Minibinder mutants against a Methylocystis carrier domain

The target was a carrier domain-containing protein from Methylocystis, and the sequence used may represent one domain of it. Its binding site spanned helices and adjoining loops, with a largely hydrophobic surface bordered by polar and charged side chains.

Target sequence: MSVSQPETDGRIQSLLCPLIGNPDSIARHQDLRELGLTSMQMVNLMLSIEAEFDLTIPPSKLVPANFRTIESIESLVRELRH

Starting minibinder, 89 residues: HLSPEEKRRRRERAQARLVALVYFKIDESLDSEEEKEKYFKEMRELMESIKKYMTEEEALKLLEEFQKMEVSKIIETLKKFIKEKEAEQ

A model of the two together, with the target as the first chain:
């Protein structure tokens, strides 16, 4: 049983920082749409996640619900890394 | 030197990224979950045709073009693209 949530969380936070311009910690359940991200910024986030974690996100997982919060992104990353 | 499988995966990745952009734009543009589901349904109905007809290069071009388009225009453009491809058959 692996628990690497803080490390993964911090890496996701770092990818979001340039997009929202505020480096303060984002709550894990914060709806990222409410932070003003555009659709293209969400696609860029998706691409950054793939690069950061050396992943290929399957088409079936490329839906808004999987990228709604830091928590959902972390869960997706954990699922794809194993 | 790309295998046929790797070329197919690149095509599918480009198509998926285009579809993801449209899904995110639908989610961004509308407040009503019922209205969003209407457009998500239209996209799901177009998926088979996108998979069948759209090359990697076309998907990347449309990805760039769609960044500045409204959802209704995007859907219209995809339907036109598919109709033109079907007419070539």
């Amino acid at each position: 049983m692996s628990v690497s949530q803080p490390e993964t969380d911090g890496r996701i936070q770092s990818l979001l920082c340039p997009l929202i311009g505020n480096p303060d910690s984002i709550a894990r359940h914060q709806d990222l749409r409410e932070l003003g991200l555009t659709s293209m910024q969400m696609v860029n986030l998706m691409l950054s996640i793939e690069a950061e974690f050396d992943l290929t996100i399957p088409p079936s997982k490329l839906v808004p619900a999987n990228f709604r919060t830091i928590e959902s992104i972390e869960s997706l990353v954990r699922e794809l890394r194993h | 030197h790309l295998s046929p499988e790797e070329k197919r995966r690149r095509r599918e990745r480009a198509q998926a990224r285009l579809v993801a952009l449209v899904y995110f734009k639908i989610d961004e543009s509308l407040d009503s979950e019922e209205e969003k589901e209407k457009y998500f349904k239209e996209m799901r109905e177009l998926m088979e045709s996108i998979k069948k007809y759209m090359t990697e290069e076309e998907a990347l071009k449309l990805l760039e073009e769609f960044q500045k388009m409204e959802v209704s225009k995007i859907i219209e453009t995809l339907k036109k693209f598919i109709k033109e491809k079907e007419a070539e058959q």

All structures and effects on binding described here were computed, and none was measured in an experiment.

In the starting model, the binder's first helix laid Ala20, Leu21, Tyr23 and Phe24 against the target, flanked by Arg13 and Arg17 at one end and Lys25, Asp27 and Glu28 at the other. Each mutant was made from the running best, initially this design, and compared with it. All mutations were in the binder.

E28D shortened a first-helix glutamate that hydrogen-bonded to target Ser39. Predicted affinity was essentially unchanged, and the starting design was retained. Asp28 only grazed target Arg33, Leu37 and Ser39, suggesting that the hydrogen bond was dispensable, at least while the position stayed acidic.

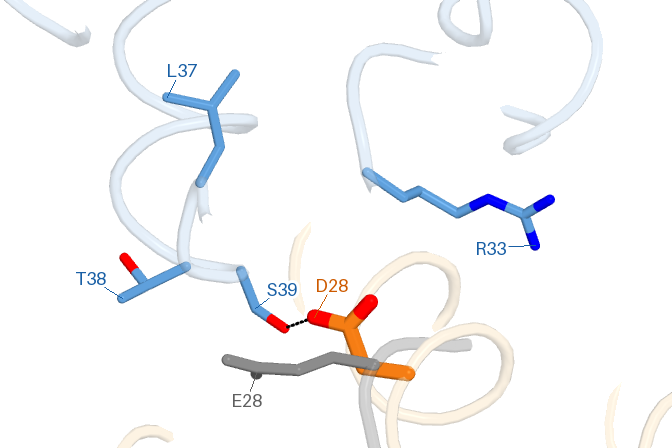
E28D, with the old side chain in gray, the new one in orange, and target Arg33, Leu37, Thr38 and Ser39 in blue. Here and below, any dashes link polar atoms that lie close in one sampled model; the text follows the consensus of the predictions, so the two can differ.

A20I+L21S changed two neighbors: Ala20 rested against target Met46 and Leu62, and Leu21 against target Ser39, Met40 and Val43. The mutant was expected to be a weaker binder and was dropped. It could not be placed reliably on the target. Isoleucine may have crowded a tight space, or serine may have given up hydrophobic contact, but the two effects could not be separated.

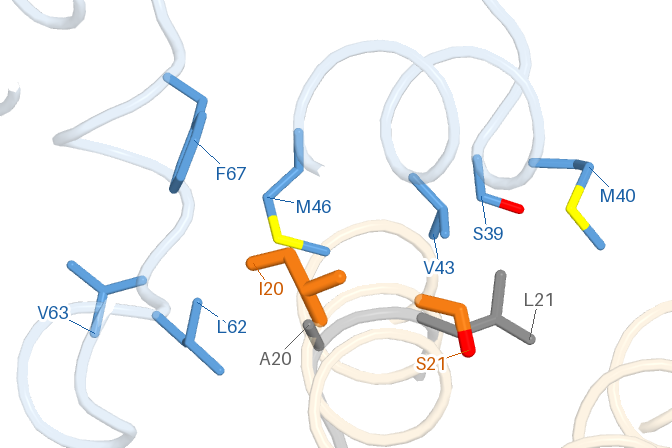
A20I+L21S beside target Ser39, Met40, Val43, Met46 and Leu62.

R13E+L21R replaced Arg13, which formed a salt bridge with target Glu50, along with the leucine covering target Ser39, Met40 and Val43. Predicted affinity decreased sharply, and the pair was discarded. No dependable model of the complex emerged. A glutamate facing Glu50 could have been repelled, and a charged arginine would probably have suited the nonpolar Met40 and Val43 poorly.

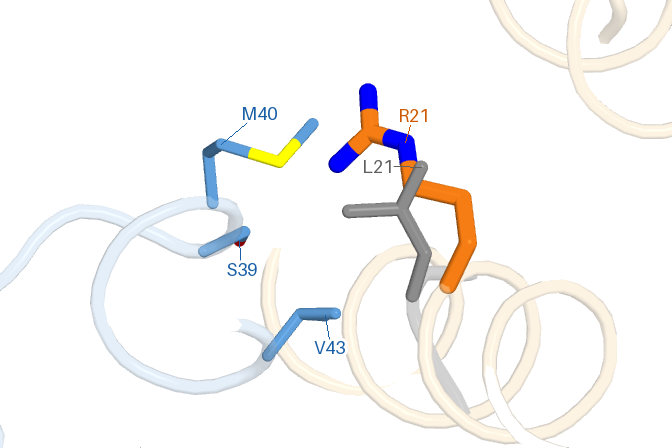
L21R beside target Ser39, Met40 and Val43.

R13I put a hydrophobic residue in place of the arginine paired with target Glu50. The predicted effect was neutral, so Arg13 stayed. Ile13 made no lasting contact with the target, and binder Arg17 lost its contact with target Met46. The salt bridge from position 13 apparently contributed little, as is common for ion pairs exposed to water.

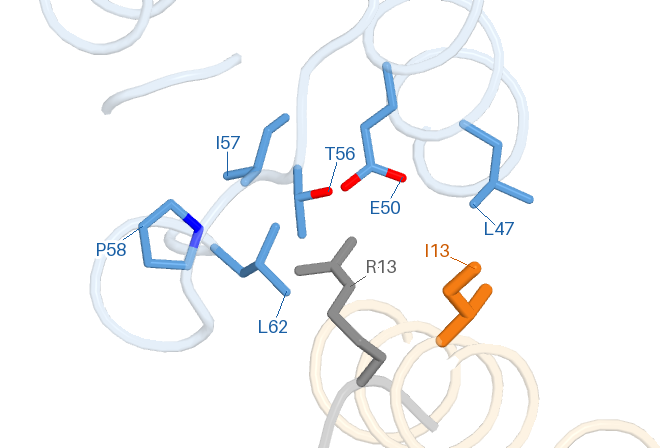
R13I with target Leu47, Glu50, Thr56 and Ile57.

Y23M exchanged a tyrosine lying against target Pro64 for methionine. Predicted affinity increased, and this mutant became the running best. Met23 still touched Pro64, while contacts from binder Arg17 to target Met46 and from binder Phe24 to Pro64 disappeared. A flexible side chain may have fitted this loop more easily than a rigid ring, although the contacts alone did not explain the gain.

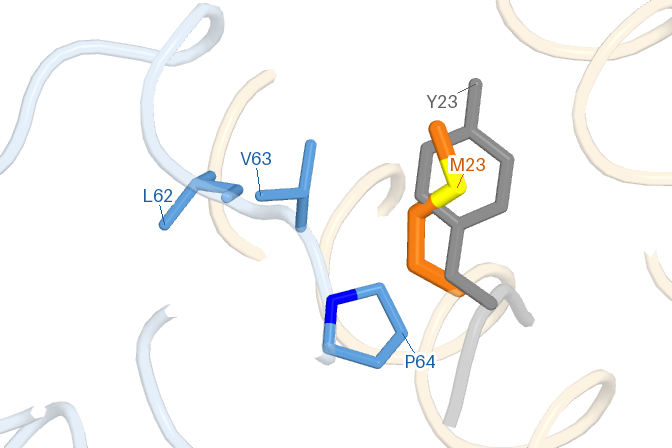
Y23M next to target Leu62, Val63 and Pro64.

R13K+E28Q altered both ends of the contact stretch. Arg13 was paired with target Glu50, while Glu28 now touched target Thr38 and hydrogen-bonded to Ser39, including its backbone. The predicted effect was strongly negative, and neither mutation was kept. The mutant's position on the target was uncertain. Since isoleucine at 13 and aspartate at 28 had been tolerated, loss of the negative charge at 28 was a plausible cause, but E28Q was never tested alone.

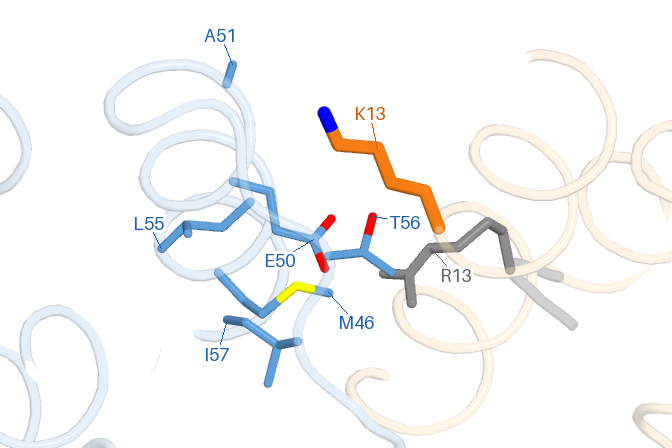
R13K with target Met46, Glu50, Thr56 and Ile57.

V19I added one carbon to a first-helix valine that had no consistent contact with the target. The result was expected to be a stronger binder, and V19I was carried forward with Y23M. Ile19 reached target Leu62, binder Met23 picked up target Val63, and binder Phe24 regained target Pro64. Fuller hydrophobic coverage of this loop probably outweighed the loss of the binder's Arg13 salt bridge and of Lys25 packing against target Ser39.

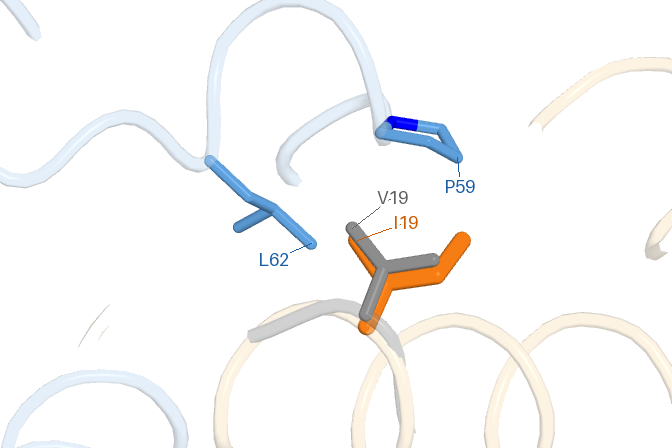
V19I near target Pro59 and Leu62.

Q67I changed a third-helix glutamine that leaned on target Met40. Predicted affinity decreased greatly, so Gln67 was retained. Ile67 still touched Met40, but binder Met23 lost target Pro64, and binder Lys25 lost its backbone hydrogen bond to target Ser39. The branched side chain may have shifted how the binder sat, disturbing contacts away from the mutation.

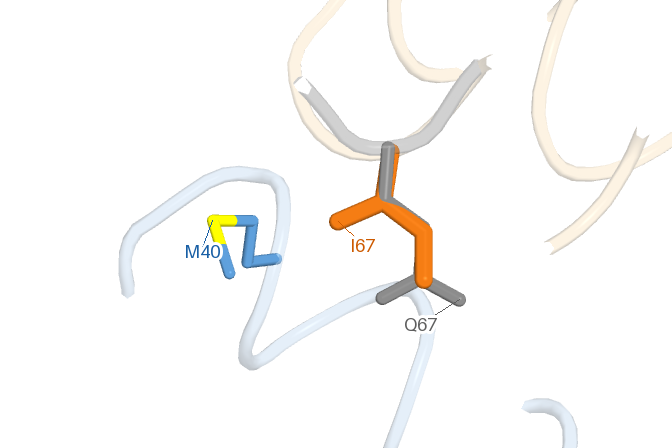
Q67I and target Met40, with the old binder superimposed on the new pose.

D27N removed the charge from a first-helix aspartate that formed salt bridges with target Arg33 and Arg68 and touched Pro64. This mutant was expected to be a much weaker binder and was set aside. Its contacts could not be assigned with confidence. Because asparagine is nearly the same size as aspartate, the likeliest explanation was that the two arginines needed a negatively charged partner.

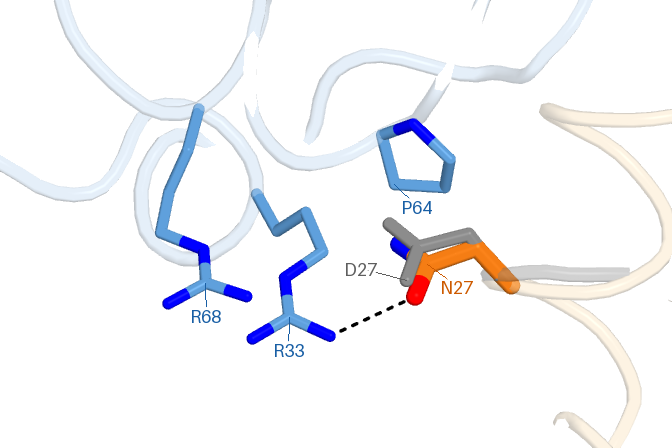
D27N with target Arg33, Pro64 and Arg68.

R17S+K51L replaced Arg17, which by then rested only on target Leu47, and Lys51, a second-helix residue with no persistent target contact. The predicted effect was positive, and both mutations joined the running best. Ser17 merely brushed target Val43, Met46 and Leu47, whereas Leu51 settled against target Pro59. The new nonpolar contact may have helped, as may the removal of a bulky charged residue beside a hydrophobic surface. Neither mutation was tested separately.

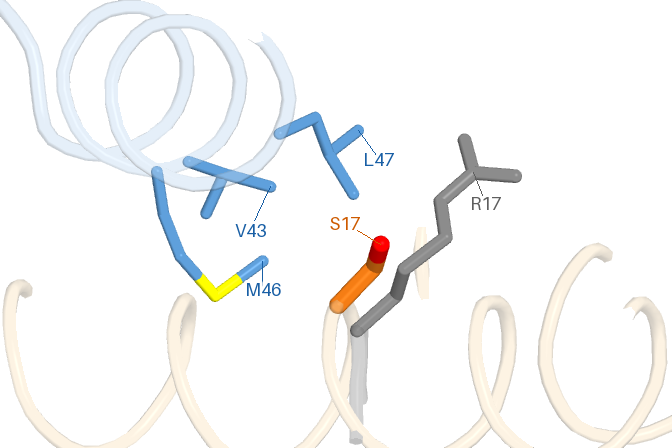
R17S beside target Val43, Met46 and Leu47.

F24D+L51Y changed Phe24, which nestled among target Ser39, Met42, Val43, Pro64 and Phe67, and the leucine on target Pro59. A large decrease in predicted affinity followed, and the running best stood. The complex could not be modelled reliably. Burying a carboxylate in the phenylalanine's mostly nonpolar pocket would probably have been costly, though the larger tyrosine at 51 could also have contributed.

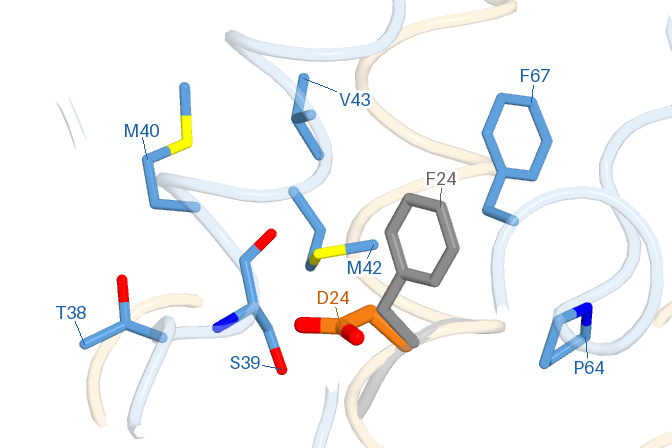
F24D overlaid on the earlier design's pose, among target Ser39, Met42, Val43, Pro64 and Phe67.

A16L+D27K enlarged Ala16, which lightly touched target Met46 and Leu62, and reversed the charge of Asp27, the partner of target Arg33, Arg68 and Pro64. The predicted effect was negative and large, so both were dropped. There was no trustworthy bound arrangement to inspect. Repulsion between lysine and the arginines would agree with the D27N result, although a cost from Leu16 could not be excluded.

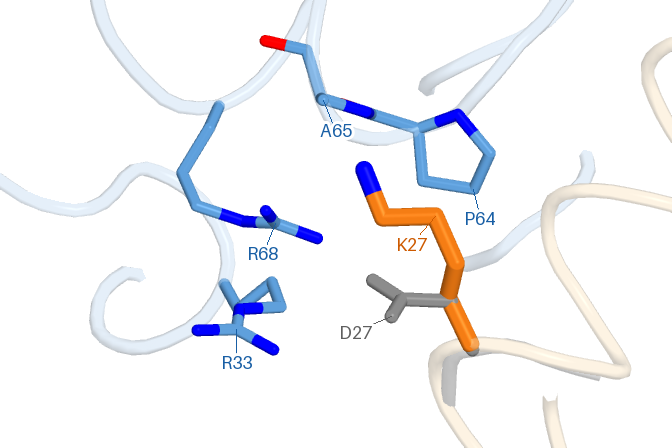
D27K overlaid on the earlier design's pose, with target Arg33, Pro64, Ala65 and Arg68.

K25N replaced a lysine whose backbone hydrogen-bonded to target Ser39. Predicted affinity held roughly steady, and the mutation was not adopted. Asn25 preserved that bond, and binder Glu28 gained one to the backbone of Ser39. The side chain at 25 probably mattered little because the contact ran through the main chain.

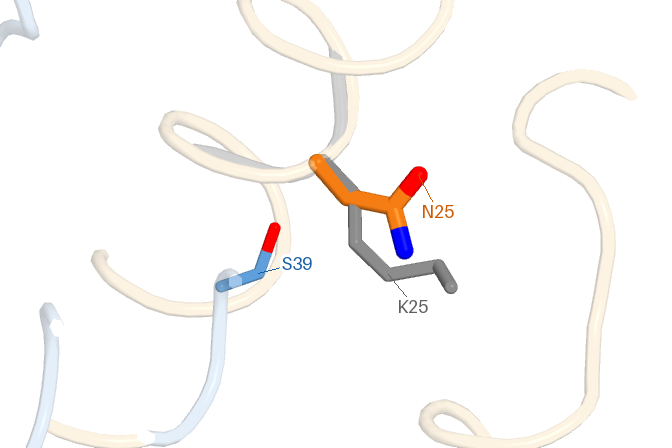
K25N next to target Ser39.

M23E introduced a charge where methionine lay against target Val63 and Pro64. The mutant was expected to bind about as well as the running best, which kept Met23. Glu23 touched Pro64 but not Val63. Its methylene groups may have supplied enough packing, consistent with this position favoring a flexible chain over tyrosine's ring without strictly requiring a hydrophobic one.

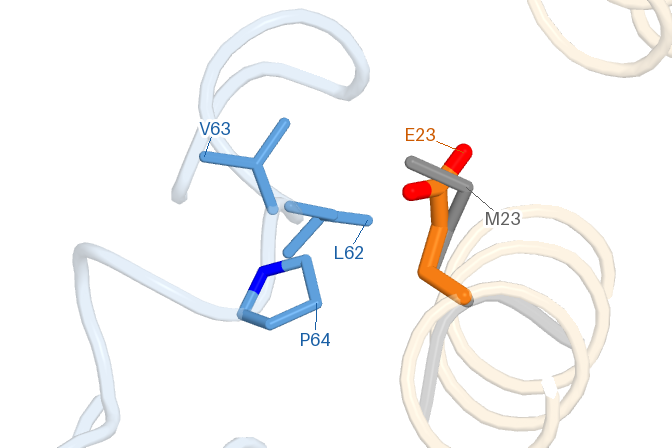
M23E next to target Leu62, Val63 and Pro64.

F24L put a smaller hydrophobic residue in place of the ring that contacted target Ser39, Met42, Val43, Pro64 and Phe67. Predicted affinity decreased, and Phe24 was kept. Leu24 retained Ser39, Met42 and Pro64 but missed Val43 and Phe67, and binder Met23 lost target Val63. Hydrophobicity alone seemed insufficient here, with the larger aromatic side chain filling the pocket more completely.

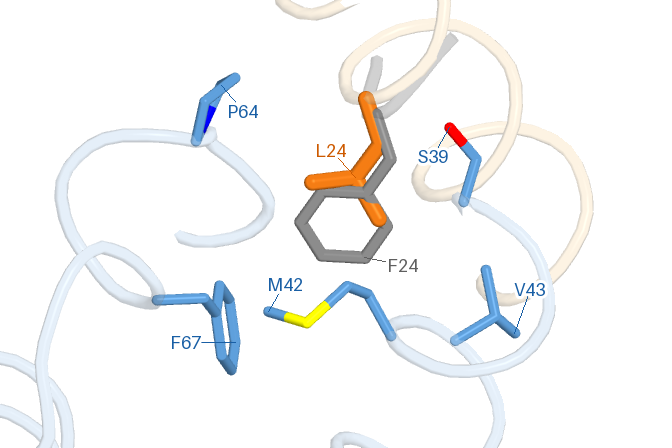
F24L among target Ser39, Met42, Val43, Pro64 and Phe67.

A16Y placed a large ring at the first-helix alanine that skimmed target Met46 and Leu62. There was no appreciable change in predicted affinity, and Ala16 remained. Tyr16 reached target Pro59 instead. The position evidently had room for bulk, but the contact may have added little because binder Leu51 already touched that proline.

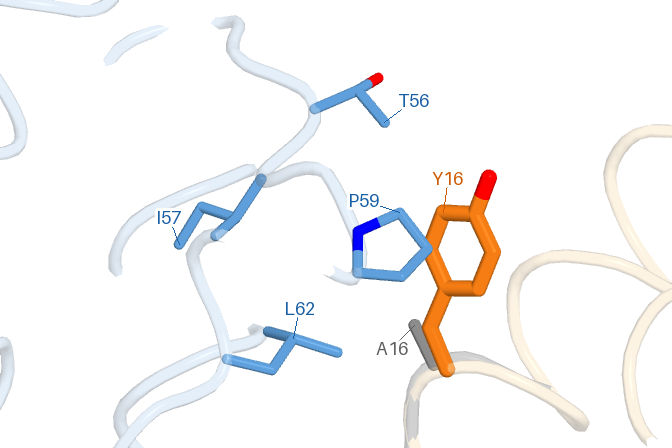
A16Y with target Thr56, Ile57, Pro59 and Leu62.

The best design overall was R17S+V19I+Y23M+K51L. It was expected to be a much stronger binder than the starting design, and its interface was modelled with confidence.

Final sequence: HLSPEEKRRRRERAQASLIALVMFKIDESLDSEEEKEKYFKEMRELMESILKYMTEEEALKLLEEFQKMEVSKIIETLKKFIKEKEAEQ

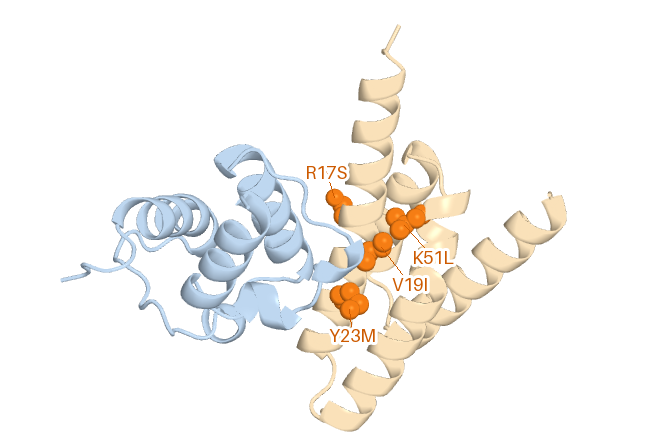
The whole final complex, with the target in pale blue, the binder in pale orange, and side chains that differ from the start as orange spheres.

Taken together, the predictions favored a binder whose first helix carried an aromatic Phe24 for the pocket around target Met42, Val43 and Phe67, and a negatively charged Asp27 for target Arg33 and Arg68. They also favored isoleucine at 19 and a flexible side chain at 23 along the target's Leu62 to Pro64 loop. On the third helix, glutamine at 67 was much preferred to isoleucine beside target Met40. Support for a small Ala20, a hydrophobic Leu21, an acidic residue at 28, and Ser17 together with Leu51 was less direct, since it rested on paired mutations. Binder positions 13, 16 and 25 each tolerated a very different side chain without benefit. The changes to avoid, by these predictions, were removing the negative charge at 27, shrinking Phe24, placing isoleucine at 67 and, probably, putting polar or charged residues at 21 or 24.